# Designing a nanobody against ribosomal protein uL24

The target is large ribosomal subunit protein uL24 from Vallotia: MNKIRKGDEIIVISGKDKGKHGAVLTISGNYVMVEGINCVKKHCKPNPIKNATGGIVSKLMPLHISNVSLSDSNGRATRVGTKVKNGKKVRFLKTTSAILSA

The starting nanobody, numbered sequentially rather than by an antibody scheme: QVQLVESGGGSVQAGGSLRLSCAASGSDFSLYNMGWYRQAPGKQRELVAAILRAGMLEYADFVKGRFTISRDNAKNTVYLQMNSLKPEDTAVYYCKAVYLSTYDPGERYEYWGQGTQVTVSS

Modelled complex:
């Protein structure tokens, strides 16, 4: 049951990118793509047919969800809870009880 | 380098409404999480609402749907629409901007406005 969703702010809690913040771009299984985090350099050859010039580009690589935590507006790592409010399921921050609105 | 100026405070009867504005100047406003905090005399400053740079919203539990935060990045302004005001909402309301780095671990800047008084009489 993955509580992290597209558009959430996260902080990296382990690995080479520990301490960095970013917004979740996509989620696939137990992995997330976060803008600007876990980038690798990829050497691309020119392709005149596709009008590609080639060179070195940065490519985002997925992070395992165990390496990130949801971050509140102040950058504090926090966990997400779920509760029913007015017949609808809403997420909340467990540290402050603040309600998240998608 | 960011400067924040609040406006829209004042006195209102219980049940009334106010709209707070916070104009930001300096850096690119879209890079910041923006928030409204309040502090009543003798109490700690507490979060009221925040709007994150990617658009996620946080509301304190006590808001109970009465307040709405929004931002207009083209005008570098964040708003707090406050409806159904109660005497316990009386406080100085502060605008806060927080920068959280994607690239440099631990790099964080925060800025506060001067505050605007909101007084709700019964």

All structures and outcomes here are computed predictions, plausible but untested by experiment.

## Trial 1

What happens with L100M and P105G in the binder's CDR3?

Result: Predicted affinity falls sharply. Met100 keeps leucine's contacts with target His21 and Gly75 but loses Asn74, while Gly105 gives up proline's packing against target Gly19 and Lys20. Binder Ser101 and Thr102 also lose their hydrogen bonds to the target His21 backbone, perhaps because glycine loosens the loop. The starting design remains the incumbent.

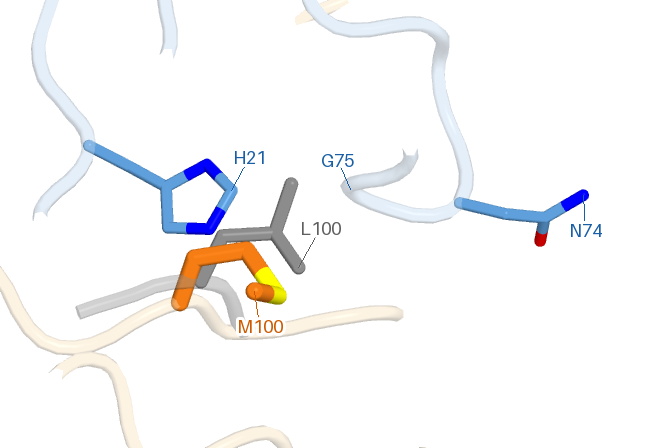
L100M near target His21, Asn74 and Gly75, with the old binder overlaid on the new pose (old side chain gray, new orange, target residues blue). Only one of the repeated predictions is pictured each time, with dashes for its possible hydrogen bonds; a bond that most other predictions lack is treated as absent in the text.

## Trial 2

How do E58G in CDR2 and Y103H in CDR3 fare?

Result: The pair is predicted to diminish binding. Glu58 hydrogen-bonds to target Ser73 and rests against Asp72, Ser73 and Leu93; glycine has no side chain to do either. Binder position 103 only grazes the target before and after, so E58G is the likelier cause.

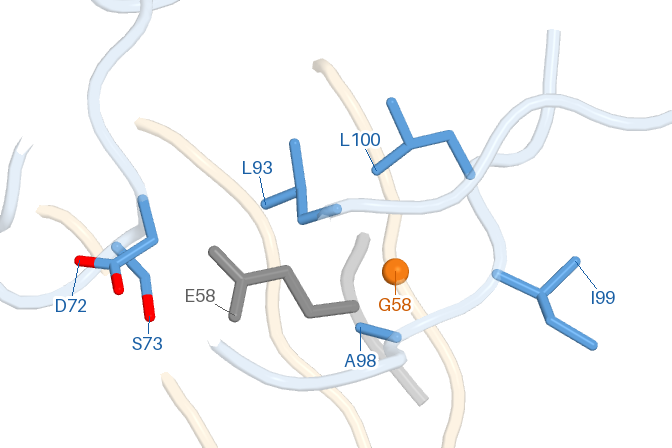
E58G among target Asp72, Ser73, Leu93, Ala98, Ile99 and Leu100.

## Trial 3

What follows from the smaller CDR3 side chains of L100T and T102S?

Result: Predicted affinity holds about level, and the incumbent stays. Thr100 still touches target His21 but no longer Asn74 or Gly75. Ser102, like threonine, bonds to target His21 and lies against Gly36 and Ile37. A new backbone hydrogen bond from binder Gly106 to target Gly19 may offset the lost packing.

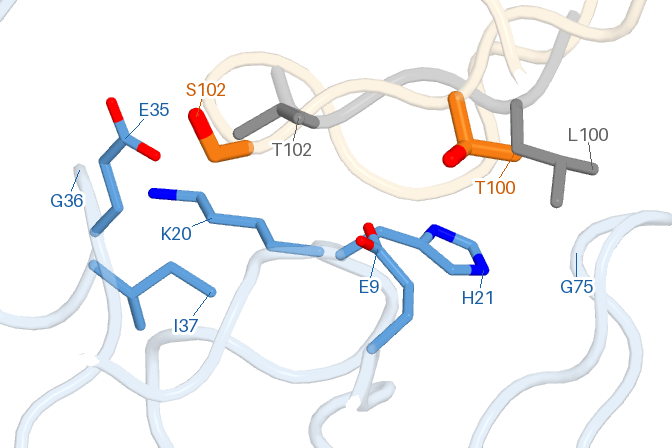
T102S and L100T near target His21, Gly36, Ile37 and Gly75.

## Trial 4

What do A50S and Y59R do in CDR2?

Result: They are predicted to be neutral and are not kept. Ser50 hydrogen-bonds to target Ser73, which alanine only brushes. Arg59 retains the backbone bond to target Ile99 and adds a hydrogen bond to target Ser101. Such polar contacts may only repay the cost of displacing water.

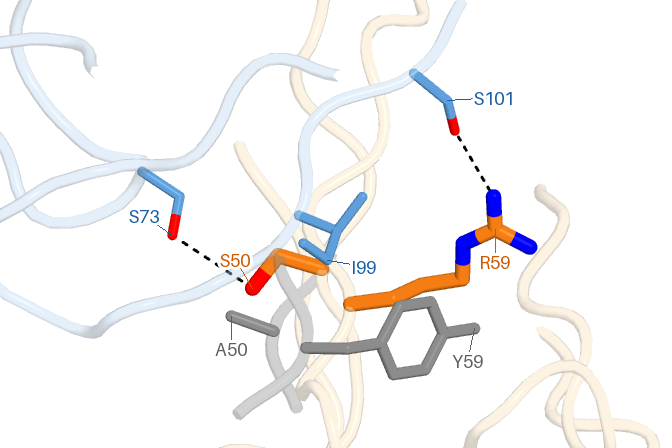
Y59R and A50S with target Ser73, Ile99 and Ser101.

## Trial 5

How does Y59F in CDR2 combine with T102Y and P105Q in CDR3?

Result: This variant is expected to be a weaker binder. Phe59 preserves the backbone bond to target Ile99, and Gln105 trades contact with target Lys20 for Lys18. Tyr102 lies against target His21 and Gly22, but both it and binder Ser101 lose their hydrogen bonds to His21. The ring may be too bulky for this close approach.

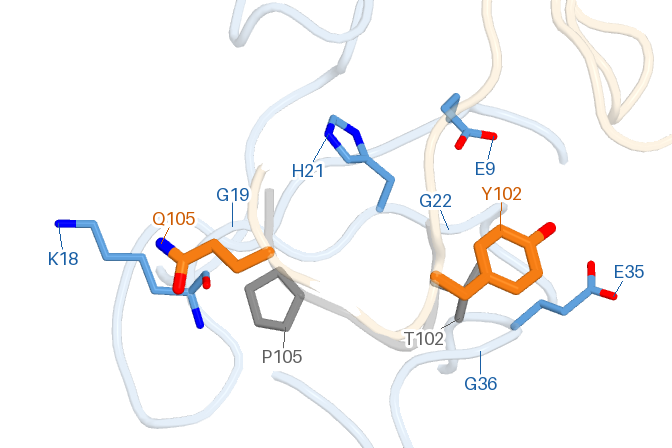
T102Y and P105Q near target Lys18, Gly19, His21 and Gly22.

## Trial 6

What is the effect of K96I and R108M in CDR3?

Result: The variant is predicted to bind far more weakly. In the incumbent, Lys96 hydrogen-bonds to target Asn74 and Arg108 to its backbone. Neither hydrophobic side chain can donate such a bond, a plausible cause, although the variant cannot be placed reliably enough to read its contacts.

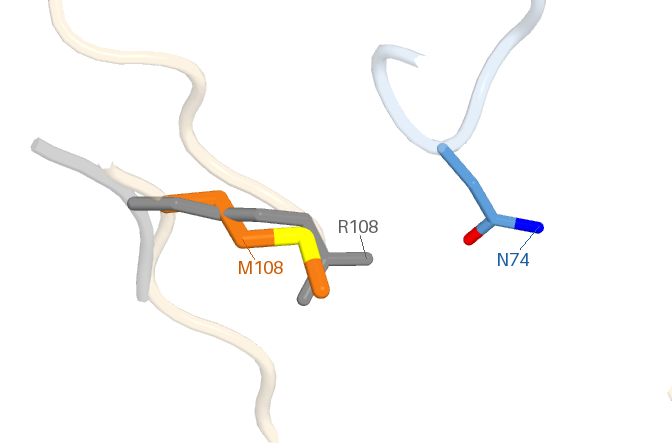
R108M beside target Asn74, with the variant overlaid on the earlier design's pose.

## Trial 7

How does the binder respond to M56R in CDR2 and D104Y in CDR3?

Result: Predicted affinity rises, and this becomes the incumbent. Arg56 keeps methionine's contacts with target Asp8 and Leu100, adding a salt bridge to Asp8 and a hydrogen bond to the Ser71 backbone. The bond from binder Gly106 to target Gly19 also appears. Binder position 104 has no lasting contact either way, so the charge pairing is the likelier contributor.

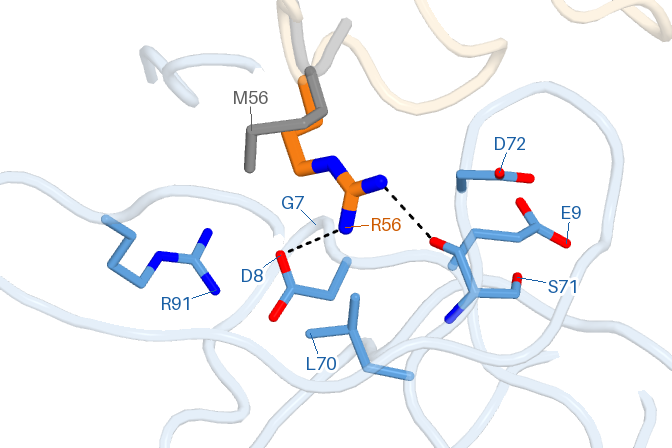
M56R near target Asp8, Ser71 and Arg91.

## Trial 8

What comes of E58Q in CDR2 with Y109E in CDR3?

Result: Together they are predicted to be deleterious. Gln58 still touches target Leu100 but loses glutamate's hydrogen bonds to Ser73 and its contact with Leu93. Binder Arg56 also shifts from target Ser71 toward Lys6 and the positively charged Arg91. Binder position 109 makes no stable contact, which points toward E58Q.

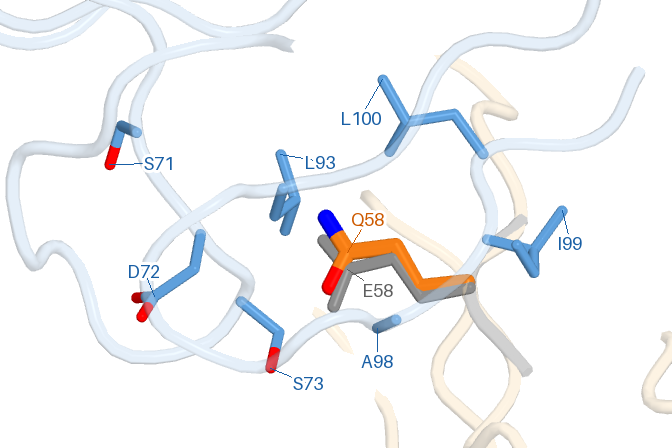
E58Q with target Ser73, Leu93 and Leu100.

## Trial 9

What do R56K in CDR2 and P105E in CDR3 bring?

Result: They are predicted to diminish binding greatly. Lys56 keeps the salt bridge to target Asp8 but exchanges the Ser71 bond for bonds to Lys6 and Ala102, near the like-charged Arg91. Glu105 touches target Lys18 instead of Lys20, and binder Gly106 loses its bond to target Gly19. Repulsion, the loss of proline's rigidity, or both could be responsible.

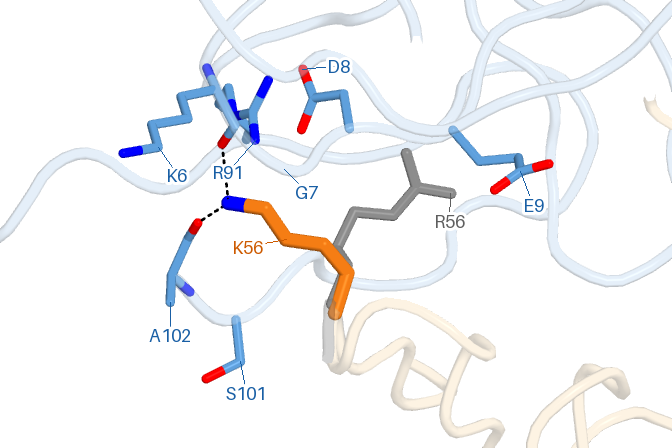
R56K among target Lys6, Asp8, Arg91 and Ala102.

## Trial 10

How do A54G and L57I in CDR2 fare alongside T102S in CDR3?

Result: The variant is predicted to bind more tightly and becomes the incumbent. Ser102 keeps the hydrogen bond to the target His21 backbone and adds one to that of Glu35. Ile57 contacts target Ser101 as leucine does, while Gly54 largely withdraws from target Gly7. Serine's added bond may help, but T102S is also part of the neutral trial 3, so context probably matters.

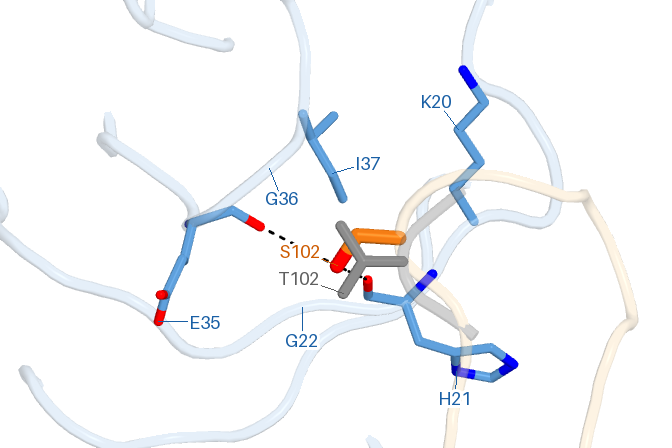
T102S near target His21, Glu35 and Gly36.

## Trial 11

What happens when CDR2 takes L52G, G54A and R56M?

Result: Predicted affinity changes little, so the incumbent stands. Gly52 loses leucine's packing against target Glu9 and Ser73, and Met56 loses the salt bridge to target Asp8. In possible compensation, Ala54 touches target Gly7, Met56 reaches target Asp72, and binder Asn33 and Glu58 gain hydrogen bonds to target Glu9 and Ser73, respectively.

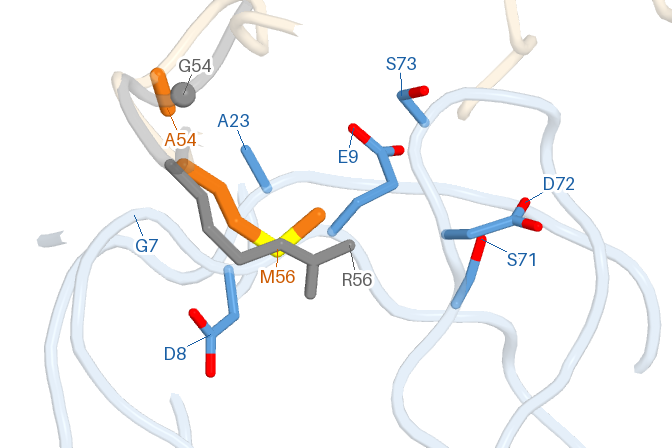
R56M and G54A with target Gly7, Asp8, Ser71 and Asp72.

## Trial 12

What is the effect of R53K and I57V in CDR2 with Y103P in CDR3?

Result: A weaker binder is expected. Lys53 preserves the salt bridge to target Glu9, and Val57 the contacts with target Ser101. Pro103, like tyrosine, only skims the target, but binder Ser101 loses its backbone bond to target His21. Proline's restricted backbone may distort this stretch of loop.

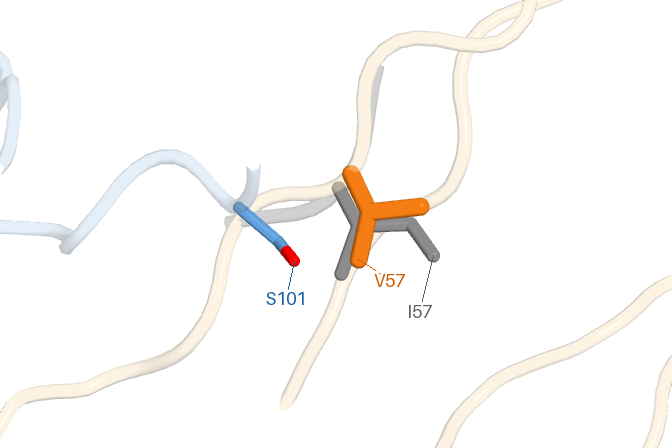
I57V beside target Ser101.

## Trial 13

What do the adjacent CDR2 replacements I57H and E58I do?

Result: They are predicted to boost binding, giving a new incumbent. His57 keeps the backbone bond to target Ser101 and moves its packing to Ala102. Ile58 gives up the bond to target Ser73 but retains contact with target Leu93 and Leu100. A hydrophobic side chain plausibly suits these leucines, and the unfavorable Gly58 and Gln58 variants both lose Leu93. Neither replacement is tested alone, however.

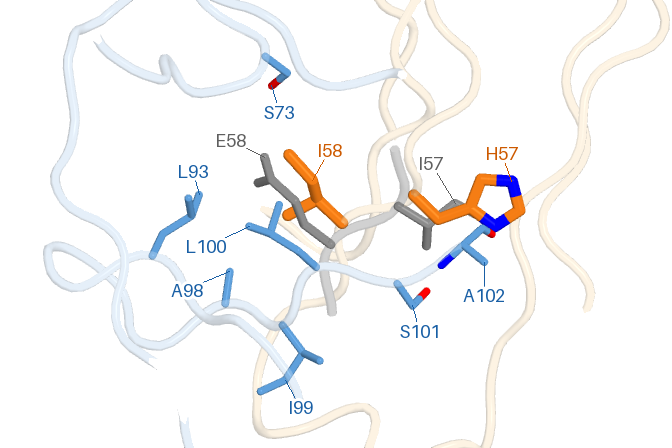
E58I and I57H near target Leu93, Leu100, Ser101 and Ala102.

## Trial 14

How does L52G in CDR2 combine with S102T in CDR3?

Result: Predicted affinity falls steeply. Gly52 abandons leucine's contacts with target Asp8, Glu9 and Ser73. Thr102 touches target His21 but lacks serine's hydrogen bonds to the His21 and Glu35 backbones. Unlike in trial 11, no contacts appear elsewhere to compensate, which may explain the different outcome.

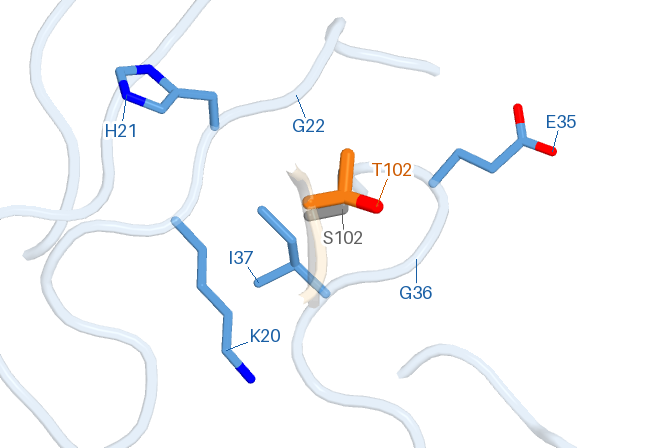
S102T near target His21, Glu35 and Gly36.

## Trial 15

What follows from H57L in CDR2 with Y103S and Y109E in CDR3?

Result: The set is predicted to be neutral and is not kept. Leu57 retains the backbone bond and touches target Ser101 as well as Ala102. Ser103 loses the packing that the incumbent's tyrosine now has with target Cys44 and Pro46, while binder position 109 remains unengaged. Binder Ser102 and Gly106 also lose hydrogen bonds, so the contacts do not readily explain the tie.

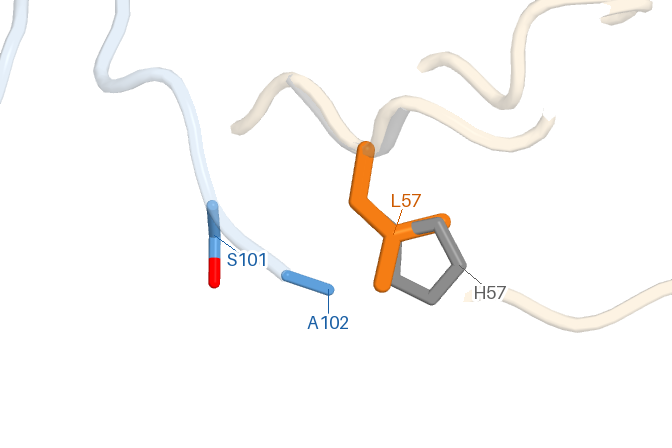
H57L with target Ser101 and Ala102.

## Trial 16

How do Y32L in CDR1 and L52T in CDR2 fare?

Result: The variant is predicted to bind more weakly. Thr52 hydrogen-bonds to the target Gly7 backbone but loses leucine's packing across Asp8, Glu9 and Ser73. Binder position 32 has no persistent contact in either form, suggesting that the small polar side chain at 52 is a poor exchange.

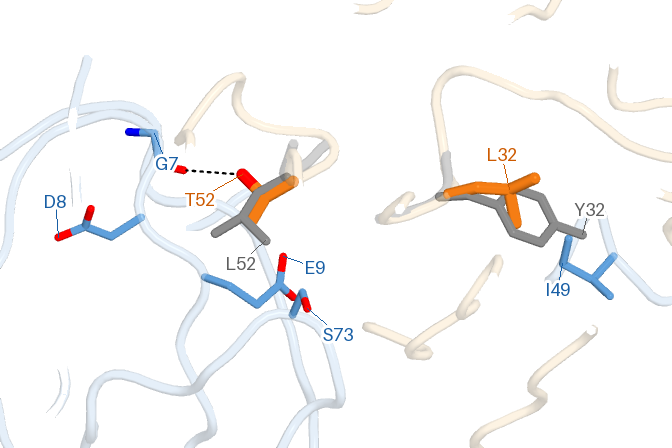
L52T and Y32L with target Gly7, Asp8, Glu9, Ile49 and Ser73.

## Trial 17

What comes of L52I and G54L in CDR2?

Result: The pair is predicted to be deleterious. Ile52 keeps target Glu9 and Ser73 but loses Asp8, while Leu54 settles against target Gly7 and Ala23, which glycine hardly reaches. Binder Ser102 loses its bonds to target His21 and Glu35, so the added bulk may shift the binder at CDR3's expense.

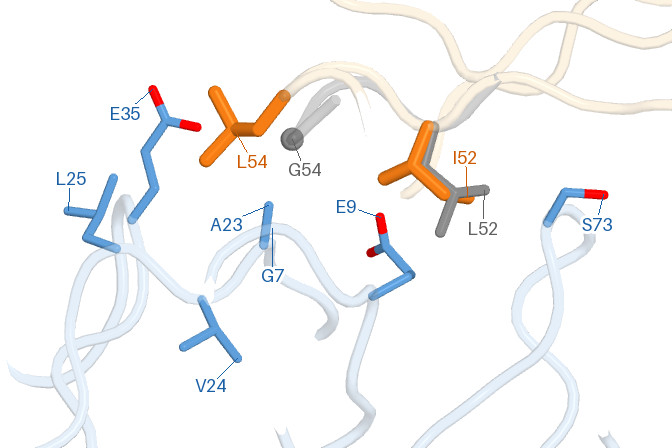
L52I and G54L near target Gly7, Glu9, Ala23 and Ser73.

## What this target wants from a binder

The best design comes from trial 13 and is expected to be a much stronger binder than the start. It carries A54G, M56R, L57H, E58I, T102S and D104Y.

Its sequence: QVQLVESGGGSVQAGGSLRLSCAASGSDFSLYNMGWYRQAPGKQRELVAAILRGGRHIYADFVKGRFTISRDNAKNTVYLQMNSLKPEDTAVYYCKAVYLSSYYPGERYEYWGQGTQVTVSS

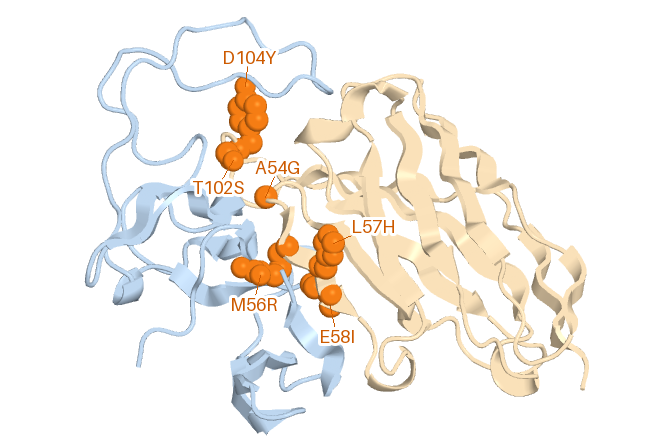
The whole final complex, with the target pale blue, the binder pale orange and side chains that differ from the start as orange spheres.

Because replacements come in groups, preferences at single positions are inferences. In CDR2, the predictions favor leucine at 52, positive side chains at 53 and 56 facing target Glu9 and Asp8, and isoleucine at 58 against target Leu93 and Leu100. Arginine looks preferable to lysine at 56. Binder positions 57 and 59 bond to a target strand through their backbones and accept varied side chains.

In CDR3, the predictions favor a small hydroxyl side chain at 102, proline at 105, and an intact backbone bond between binder Ser101 and target His21. They also favor keeping hydrogen-bond donors around target Asn74, supplied by binder Lys96, Arg108 and framework Tyr37.

The predictions argue against making binder positions 96 and 108 both hydrophobic, placing bulk at 54 or 102, introducing proline at 103, or using glycine or glutamine at 58. Shrinking binder Leu52 appears tolerable only when other contacts make up for it.